# Changing a minibinder against a DUF424 family protein

The target is a DUF424 family protein from a Candidatus Woesearchaeota archaeon.

Target sequence: MIVKEHRHPDGKIVLAVCDSDLVGKKFEEGDKQLNLASSFYKGSEQEDLTVGDMMRNSDSVSIVGPKAIQLGLNEGIIEQESILTIAGIPYATTPLEKDI

Starting minibinder sequence: SKKKFLKLILKYSKSFLKLLLVQFFITFGGDEEDARKFLSGYDENTLKKEVASFINDDEKEIKKIKKKFKKFIKKR

Computed backbone of the complex, before any changes:
Amino acid sequence: MIVKEHRHPDGKIVLAVCDSDLVGKKFEEGDKQLNLASSFYKGSEQEDLTVGDMMRNSDSVSIVGPKAIQLGLNEGIIEQESILTIAGIPYATTPLEKDI
Amino acid sequence: SKKKFLKLILKYSKSFLKLLLVQFFITFGGDEEDARKFLSGYDENTLKKEVASFINDDEKEIKKIKKKFKKFIKKR
Repeated sequence: MIVKEHRHPDGKIVLAVCDSDLVGKKFEEGDKQLNLASSFYKGSEQEDLTVGDMMRNSDSVSIVGPKAIQLGLNEGIIEQESILTIAGIPYATTPLEKDI
Repeated sequence: SKKKFLKLILKYSKSFLKLLLVQFFITFGGDEEDARKFLSGYDENTLKKEVASFINDDEKEIKKIKKKFKKFIKKR
């Protein structure tokens, strides 16, 4: 799947994760959208184990697509109730709790 | 738990709060720049309230700010 680390100057990380076959596409439903052609999702291909480690190291995630969402659930990064849908595409955006 | 996330939000910088909200707002329409411009006019406490609203799925508050954002992007 395609991932991009967005590093904030204070050291915090927002991770964008998207199914590889969805990157570059745009989906609309009513007055909602998923613009996966955005530079926010324009990252690099990574294997699932690497993506799982990157999620655990992040302060927030933006996860799009059925494969990426399933990985987020399997890793305990997101919960079922955090998952929303636009045009049949599942996505989740949530801050993460890190050990402090 | 949602309580732990709400406590973490209190420690976030204004710029990080804006980054989180941009991710929620871009699903309402417009682009990332529209969301950043809209959010630039808000103080830190309001930004914290809105992040908390999205985490708690406070539908009434989300509808309020969504309407304000949609009016804003119509002006561009």

All structures here are computed, and each gain or loss in binding is a prediction drawn from the modelled interface rather than a measurement.

## Design 1: F24I

With F24I, the binder is predicted to bind more weakly than the starting design. Phe24, on the binder's second helix, lies against Thr93 on a target strand. With isoleucine there, the complex has no reliable placement. Perhaps the shorter, branched side chain cannot cover the strand as a flat ring does.

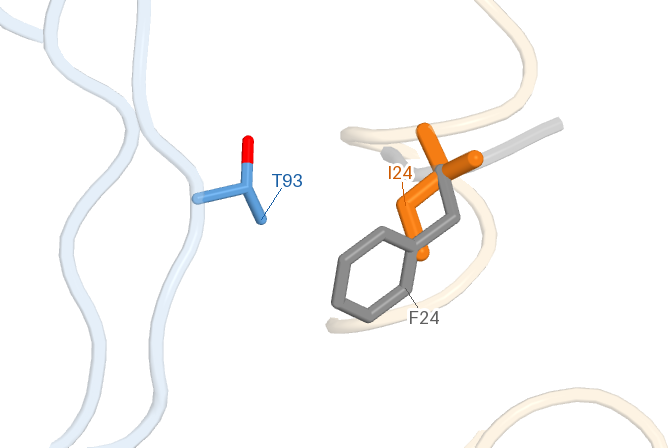
F24I beside target Thr93, with the old side chain in gray, the new one in orange and target residues in blue. These views use one predicted model apiece and draw its polar contacts as dashes; the text follows the consensus of the predictions, so the two can differ.

## Design 2: L20F

L20F is expected to make a weaker binder. Leu20, a turn earlier on the same helix, only grazes target Ser60. The phenylalanine version cannot be docked with confidence, which may mean that a rigid ring is hard to accommodate here. The starting design remains the running best.

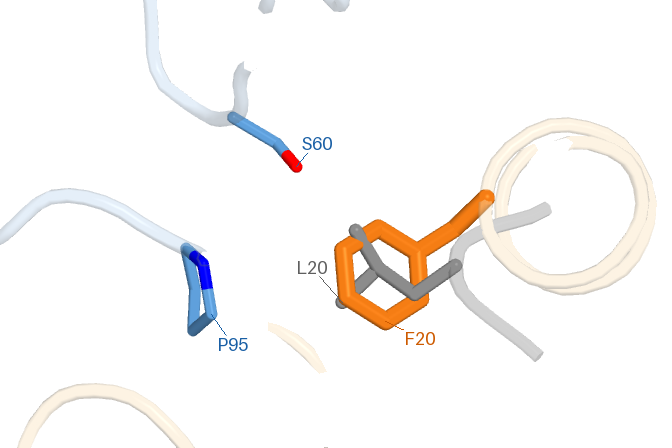
L20F with target Ser60 and Pro95.

## Design 3: L8Y

L8Y leaves predicted binding about the same. On the binder's first helix, tyrosine keeps leucine's contact with target Glu97 and adds a hydrogen bond to the backbone of target Lys98. Binder Ile9 and Leu20 reach target Pro95, but binder Lys4 loses its salt bridge to Glu97. These gains and losses may cancel, and the change is not kept.

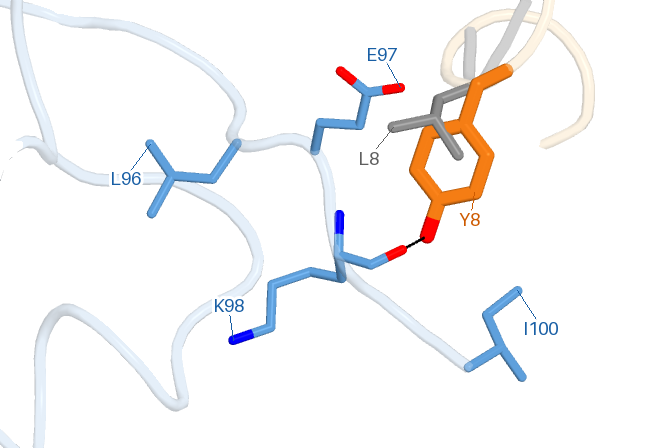
L8Y with target Leu96, Glu97, Lys98 and Ile100.

## Design 4: F5Y, L8R, L19I, G29L

Together, F5Y, L8R, L19I and G29L make little difference to predicted binding. The binder settles in a new position. Its Phe5 had covered target Pro95, Leu96 and Glu97, whereas Tyr5 lies against Thr94 and Pro95 and hydrogen-bonds to the Thr93 backbone. Binder Arg8 and Leu29 hardly engage, and residue 19 trades target Val14 for His8. None of this is carried forward.

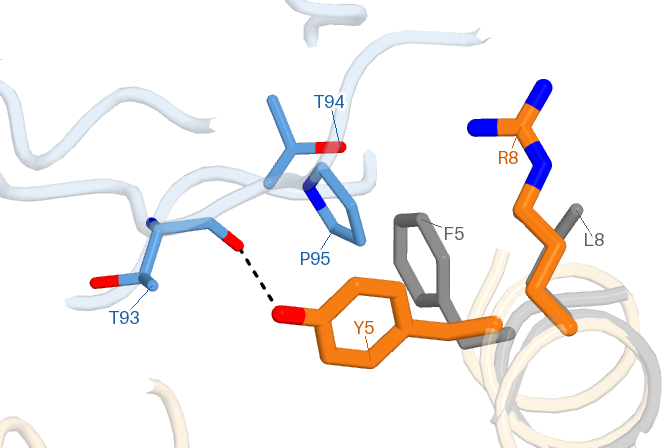
F5Y and L8R near target Thr93, Thr94 and Pro95, with the old binder laid onto the new pose.

## Design 5: S13V, F16L, L19Q, I55Y

The combination of S13V, F16L, L19Q and I55Y is predicted to bind more weakly. No convincing complex emerges. Binder Phe16 and Leu19 had shared target Val14, and binder Ile55 had rested on target Pro95, while Ser13 was peripheral. Shrinking one of Val14's partners and making the other polar could be costly, but the changes cannot be separated.

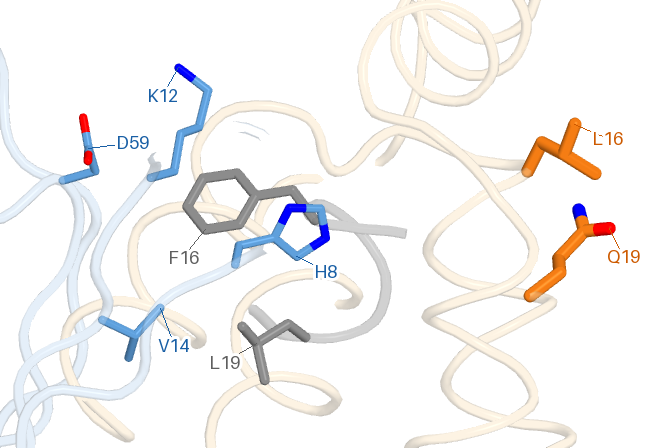
F16L and L19Q near target His8, Lys12, Val14 and Asp59, with the variant laid onto the earlier design's pose.

## Design 6: F5K, L8I, Y12W, T27L

F5K, L8I, Y12W and T27L yield a design expected to bind about as well as the running best. Binder Lys5 hydrogen-bonds to target Thr94, and the larger Trp12 ring spans target Lys12 and Pro95. Against that, binder Ile8 slips off target Glu97, and Leu27 keeps target Tyr91 but loses threonine's contact with Ile86 and its backbone bond to Gln33. The starting design stays.

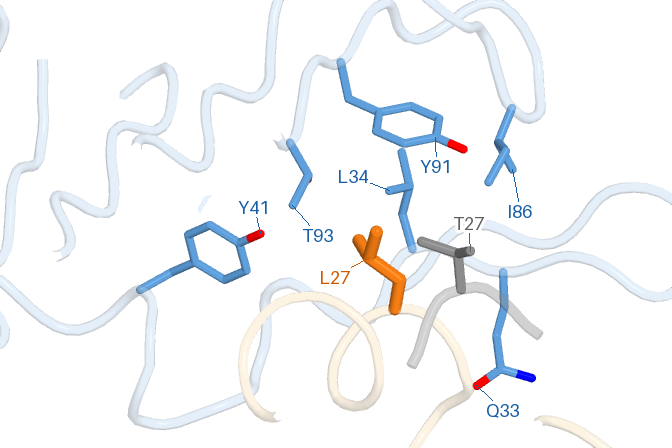
T27L with target Gln33, Leu34, Tyr41, Ile86, Tyr91 and Thr93.

## Design 7: F5K, Y12W, I26V, E59Q

With F5K, Y12W, I26V and E59Q, the binder is predicted to bind far more tightly, and all four enter the new running best. Binder Lys5 lies along target Pro95 and Glu97 and hydrogen-bonds to Thr94, something phenylalanine's side chain cannot do. Binder Trp12 and Leu20 also reach Pro95. Binder Val26 preserves the backbone bond to target Gln33, and Gln59 makes no lasting contact.

F5K and Y12W brought no net gain in design 6, so their company seems to matter. Here, for instance, binder Thr27 and its bond to Gln33 remain.

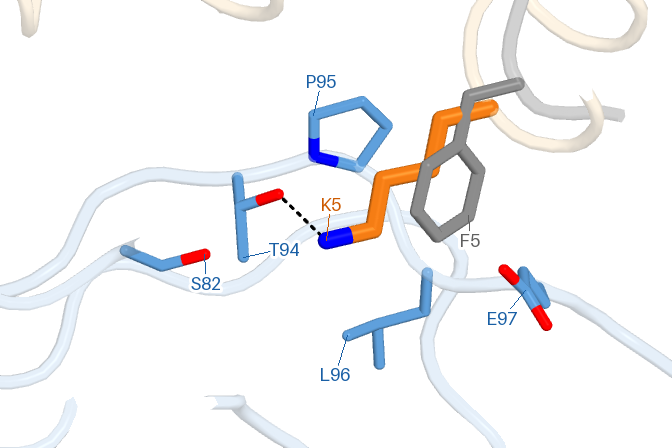
F5K with target Ser82, Thr94, Pro95, Leu96 and Glu97.

## Design 8: F16Y, K48F

Pairing F16Y with K48F gives what is expected to be a much weaker binder. Its position on the target becomes uncertain. Binder Phe16 had nestled among target His8, Lys12, Ile13, Val14 and Asp59, where an added hydroxyl may not fit. Binder Lys48 had no steady contact, though replacing it could affect the binder's own fold.

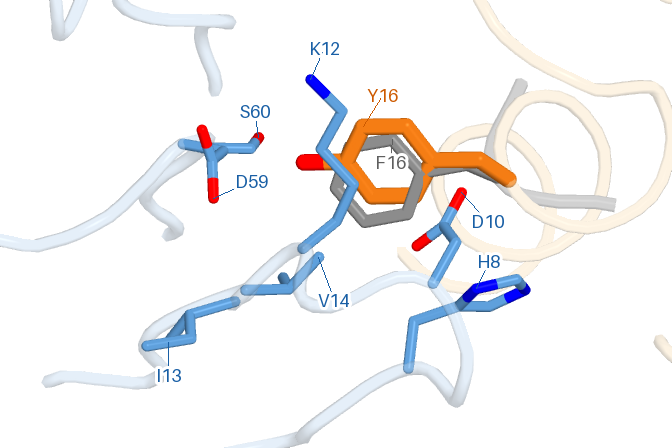
F16Y with target His8, Asp10, Lys12, Ile13, Val14, Asp59 and Ser60.

## Design 9: L20F, T27L

Predicted binding is far weaker with L20F and T27L. Binder Phe20 adds target Ser60 and Thr93 to leucine's contact with Pro95, but the binder moves. Its Leu27 meets target Leu34, Tyr41 and Tyr91 and bonds to the Asn35 backbone, while the backbone bonds to Gln33 disappear. The new contacts evidently do not compensate.

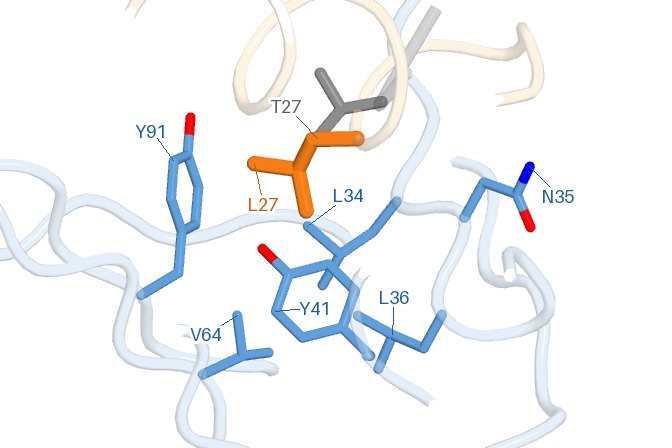
T27L near target Leu34, Asn35, Tyr41 and Tyr91, with the old binder laid onto the new pose.

## Design 10: S15T, V26I, F28L, K70E

S15T, V26I, F28L and K70E are together predicted to bind much more weakly. Binder Thr15 retains serine's hydrogen bond to target His8, but Ile26 exchanges the Gln33 bond for contact with target Phe40. Binder Leu28 and Glu70 both lose touch with target Asp31. Putting a negative charge where lysine had met that aspartate is one plausible cost.

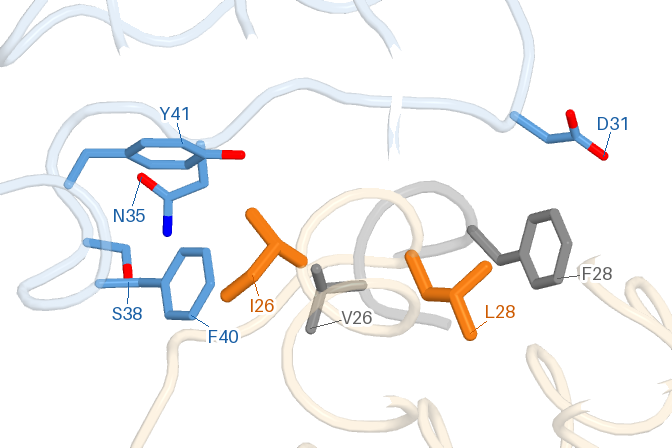
V26I and F28L with target Asp31, Asn35, Ser38, Phe40 and Tyr41.

## Design 11: T27L

On its own, T27L is expected to make a far weaker binder. Leucine reaches target Leu34, Tyr41 and Tyr91, but binder residues 26 and 27 lose their backbone bonds to Gln33, and no bond to Asn35 replaces them. Further away, binder Trp12 leaves target Lys12 and Phe16 leaves Val14. In this setting, the larger side chain seems to unsettle contacts along the helix.

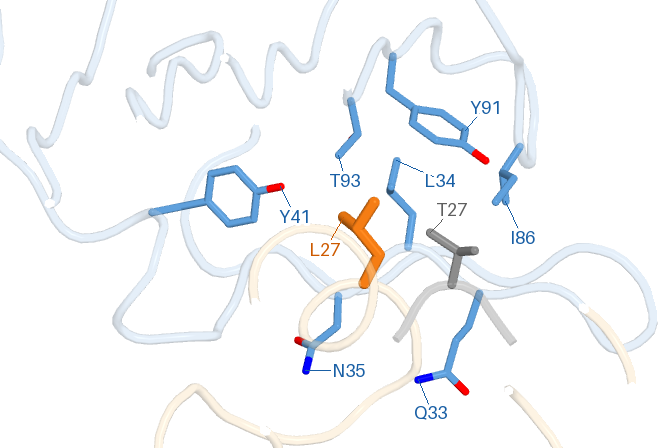
T27L with target Gln33, Leu34, Asn35, Tyr41, Ile86, Tyr91 and Thr93.

## Design 12: F16S, F24H, G29H, I55F

The design carrying F16S, F24H, G29H and I55F is predicted to bind far more weakly. Binder Ser16 hydrogen-bonds to target Asp10 but keeps only Lys12 of the ring's former neighbors. Binder His24 and Phe55 stay on target Thr93 and Pro95, and His29 gains a backbone bond to Asn35. The binder shifts and its Lys5 releases target Thr94. Losing the Phe16 ring is a likely contributor.

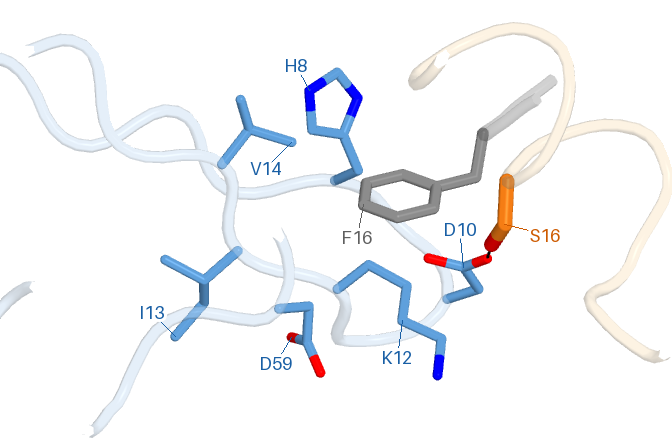
F16S with target His8, Asp10, Lys12, Ile13, Val14 and Asp59.

## Design 13: K5L, F24M, F28Q, K66M

A much weaker binder is expected from K5L, F24M, F28Q and K66M. Binder Leu5 still touches target Pro95 and Glu97 but has no amine to offer Thr94, and Met66 forfeits the salt bridge to target Asp31. As the binder repositions, its Met24 moves from target Thr93 to Pro95, while Gln28 stays marginal. The lost polar links may account for part of the drop.

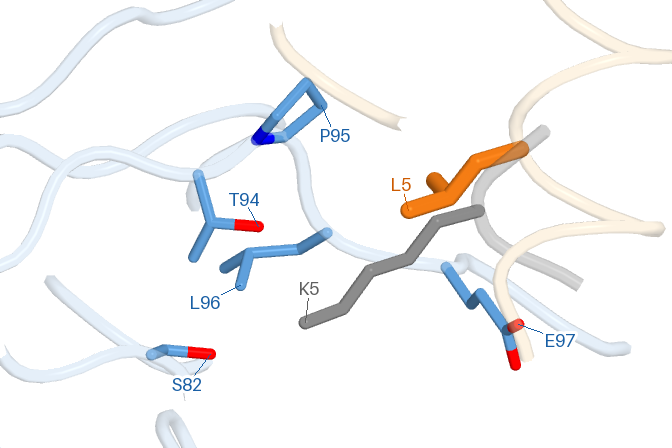
K5L with target Ser82, Thr94, Pro95, Leu96 and Glu97.

## Design 14: S1R, K5L, Q23A, V26H

With S1R, K5L, Q23A and V26H, predicted binding is again far weaker. Binder Arg1 touches target Glu97 without serine's backbone bond, and Leu5 once more lacks the bond to Thr94. Binder Ala23 keeps contact with target Phe40, while His26 gives up Gln33 to hydrogen-bond with Tyr41. Both designs containing K5L fare poorly, though neither isolates it.

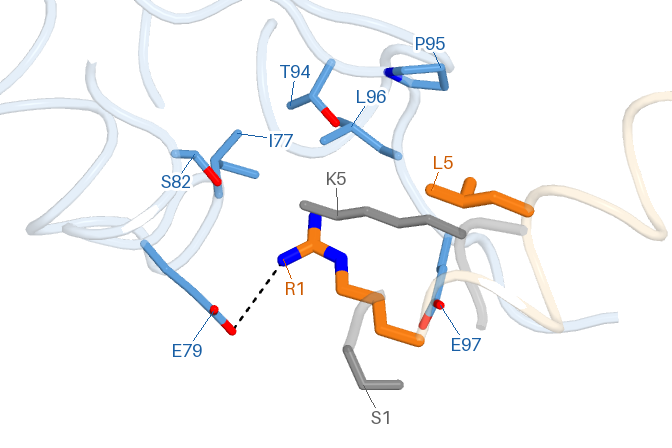
K5L and S1R with target Glu79, Ser82, Thr94, Pro95 and Glu97.

## Design 15: Q23A, T27L, F28A, V51A

Q23A, T27L, F28A and V51A give a design predicted to bind more tightly, which becomes the running best. Binder Leu27 sits against target Leu34, Tyr41 and Tyr91, and backbone bonding moves from Gln33 to Asn35. Binder Ala23 still meets target Phe40, Ala28 only brushes Gln33, and Ala51 has no steady contact. Binder Leu19 reaches target His6 and Val14, and Lys5 gains a bond to Ser82.

T27L alone was strongly unfavorable, so the alanines appear to change what the site accepts, perhaps by making room. The Asn35 bond cannot be the whole explanation, since design 9 had it too.

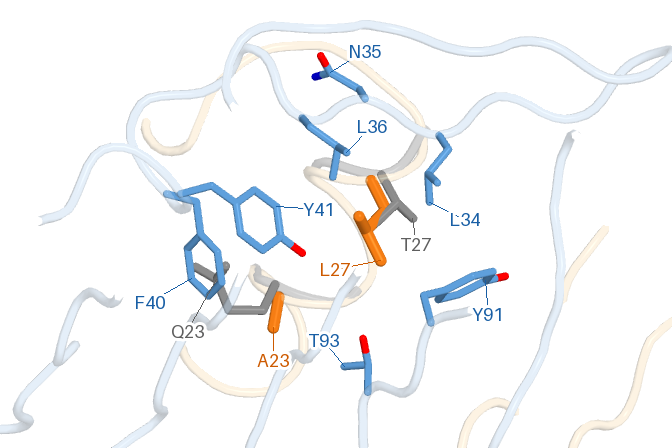
T27L and Q23A near target Leu34, Asn35, Phe40, Tyr41 and Tyr91, with the old binder laid onto the new pose.

## Design 16: L20E, G29S

L20E with G29S is expected to be a far weaker binder. No dependable arrangement of the complex is found. Binder Leu20 had rested on target Pro95, and glutamate would bring a charge to that nonpolar contact, near target Asp59. Binder Gly29 hardly met the target, but serine could restrict its loop.

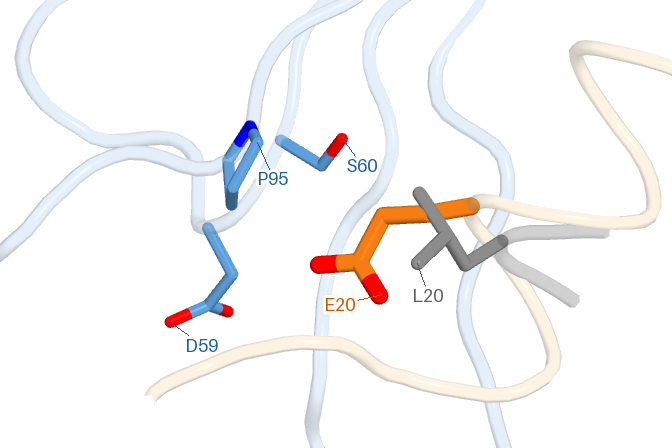
L20E with target Asp59, Ser60 and Pro95.

## Design 17: L8I

After L8I, the binder is predicted to bind more tightly, and this becomes the running best. Binder Leu8 had only skimmed target Leu96, whereas isoleucine rests on Glu97, although binder Leu20 loses Pro95. The branched shape may suit the helix as it now sits, since the same change did not hold Glu97 in design 6.

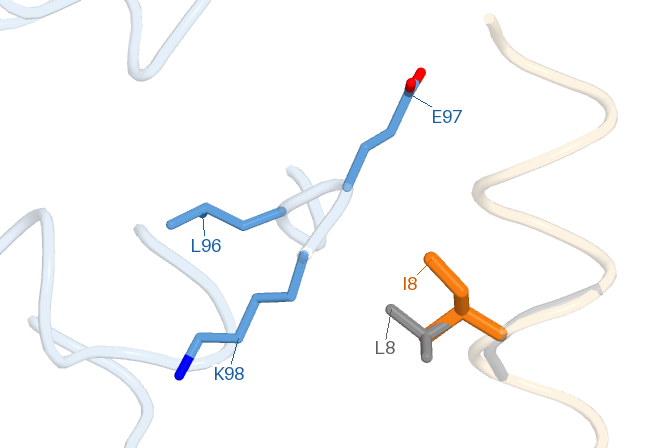
L8I with target Leu96, Glu97 and Lys98.

## Design 18: K70Q, K74A

K70Q and K74A are expected to make a stronger binder, and both are kept. On the binder's fifth helix, Lys70 had hydrogen-bonded to the backbone of target Asp31, while glutamine just grazes Gln33. Binder residue 74 has no steady contact before or after. The contacts do not explain this gain.

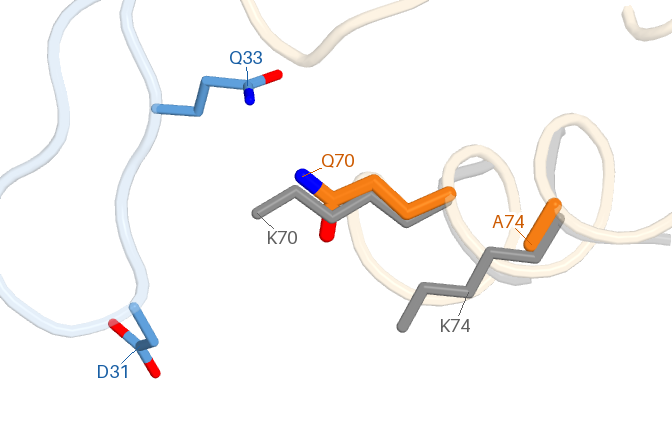
K70Q and K74A with target Asp31 and Gln33.

## The final design

Design 18 is the best overall, combining the changes from designs 7, 15, 17 and 18. Its interface is modelled with confidence, and it is predicted to bind far more tightly than the starting design.

Final sequence: SKKKKLKIILKWSKSFLKLLLVAFFVLAGGDEEDARKFLSGYDENTLKKEAASFINDDQKEIKKIKKKFQKFIAKR

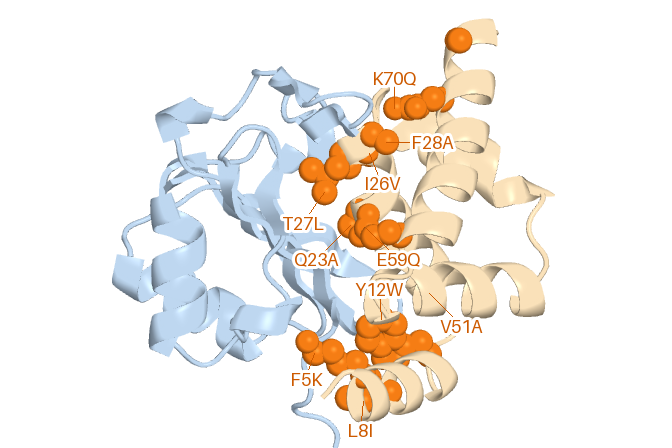
The final complex, with the target in pale blue, the binder in pale orange and the side chains that differ from the start as orange spheres.

## What this target wants

The predictions favor a binder whose second helix lays nonpolar side chains across the target's strands. Binder Phe16 sits among target His8, Lys12, Ile13, Val14 and Asp59, with Leu19 on His6 and Val14, and Phe24 on Thr93. Further along, binder Val22, Ala23 and Val26 meet target Phe40, and the binder's backbone bonds to Asn35. Leucine at binder position 27 suits target Leu34, Tyr41 and Tyr91, but brought a gain only alongside alanines at 23, 28 and 51.

Around target Pro95 and Glu97, the predictions favor nonpolar cover from binder Ile8, Ile9, Trp12 and Ile55, together with a long, positively charged side chain at position 5. Lysine there reaches target Glu79, Ser82 and Thr94. Salt bridges from binder Glu32 to target Lys4 and from binder Lys63 to target Asp31 complete the interface.

The predictions argue against isoleucine at binder position 24 and phenylalanine at 20, each unfavorable alone. Replacing Phe16, putting leucine at 5 or putting glutamate at 20 also looks risky, though these were tried only in combination. Extra contacts are no guarantee of tighter predicted binding, so a larger side chain is best judged together with its neighbors.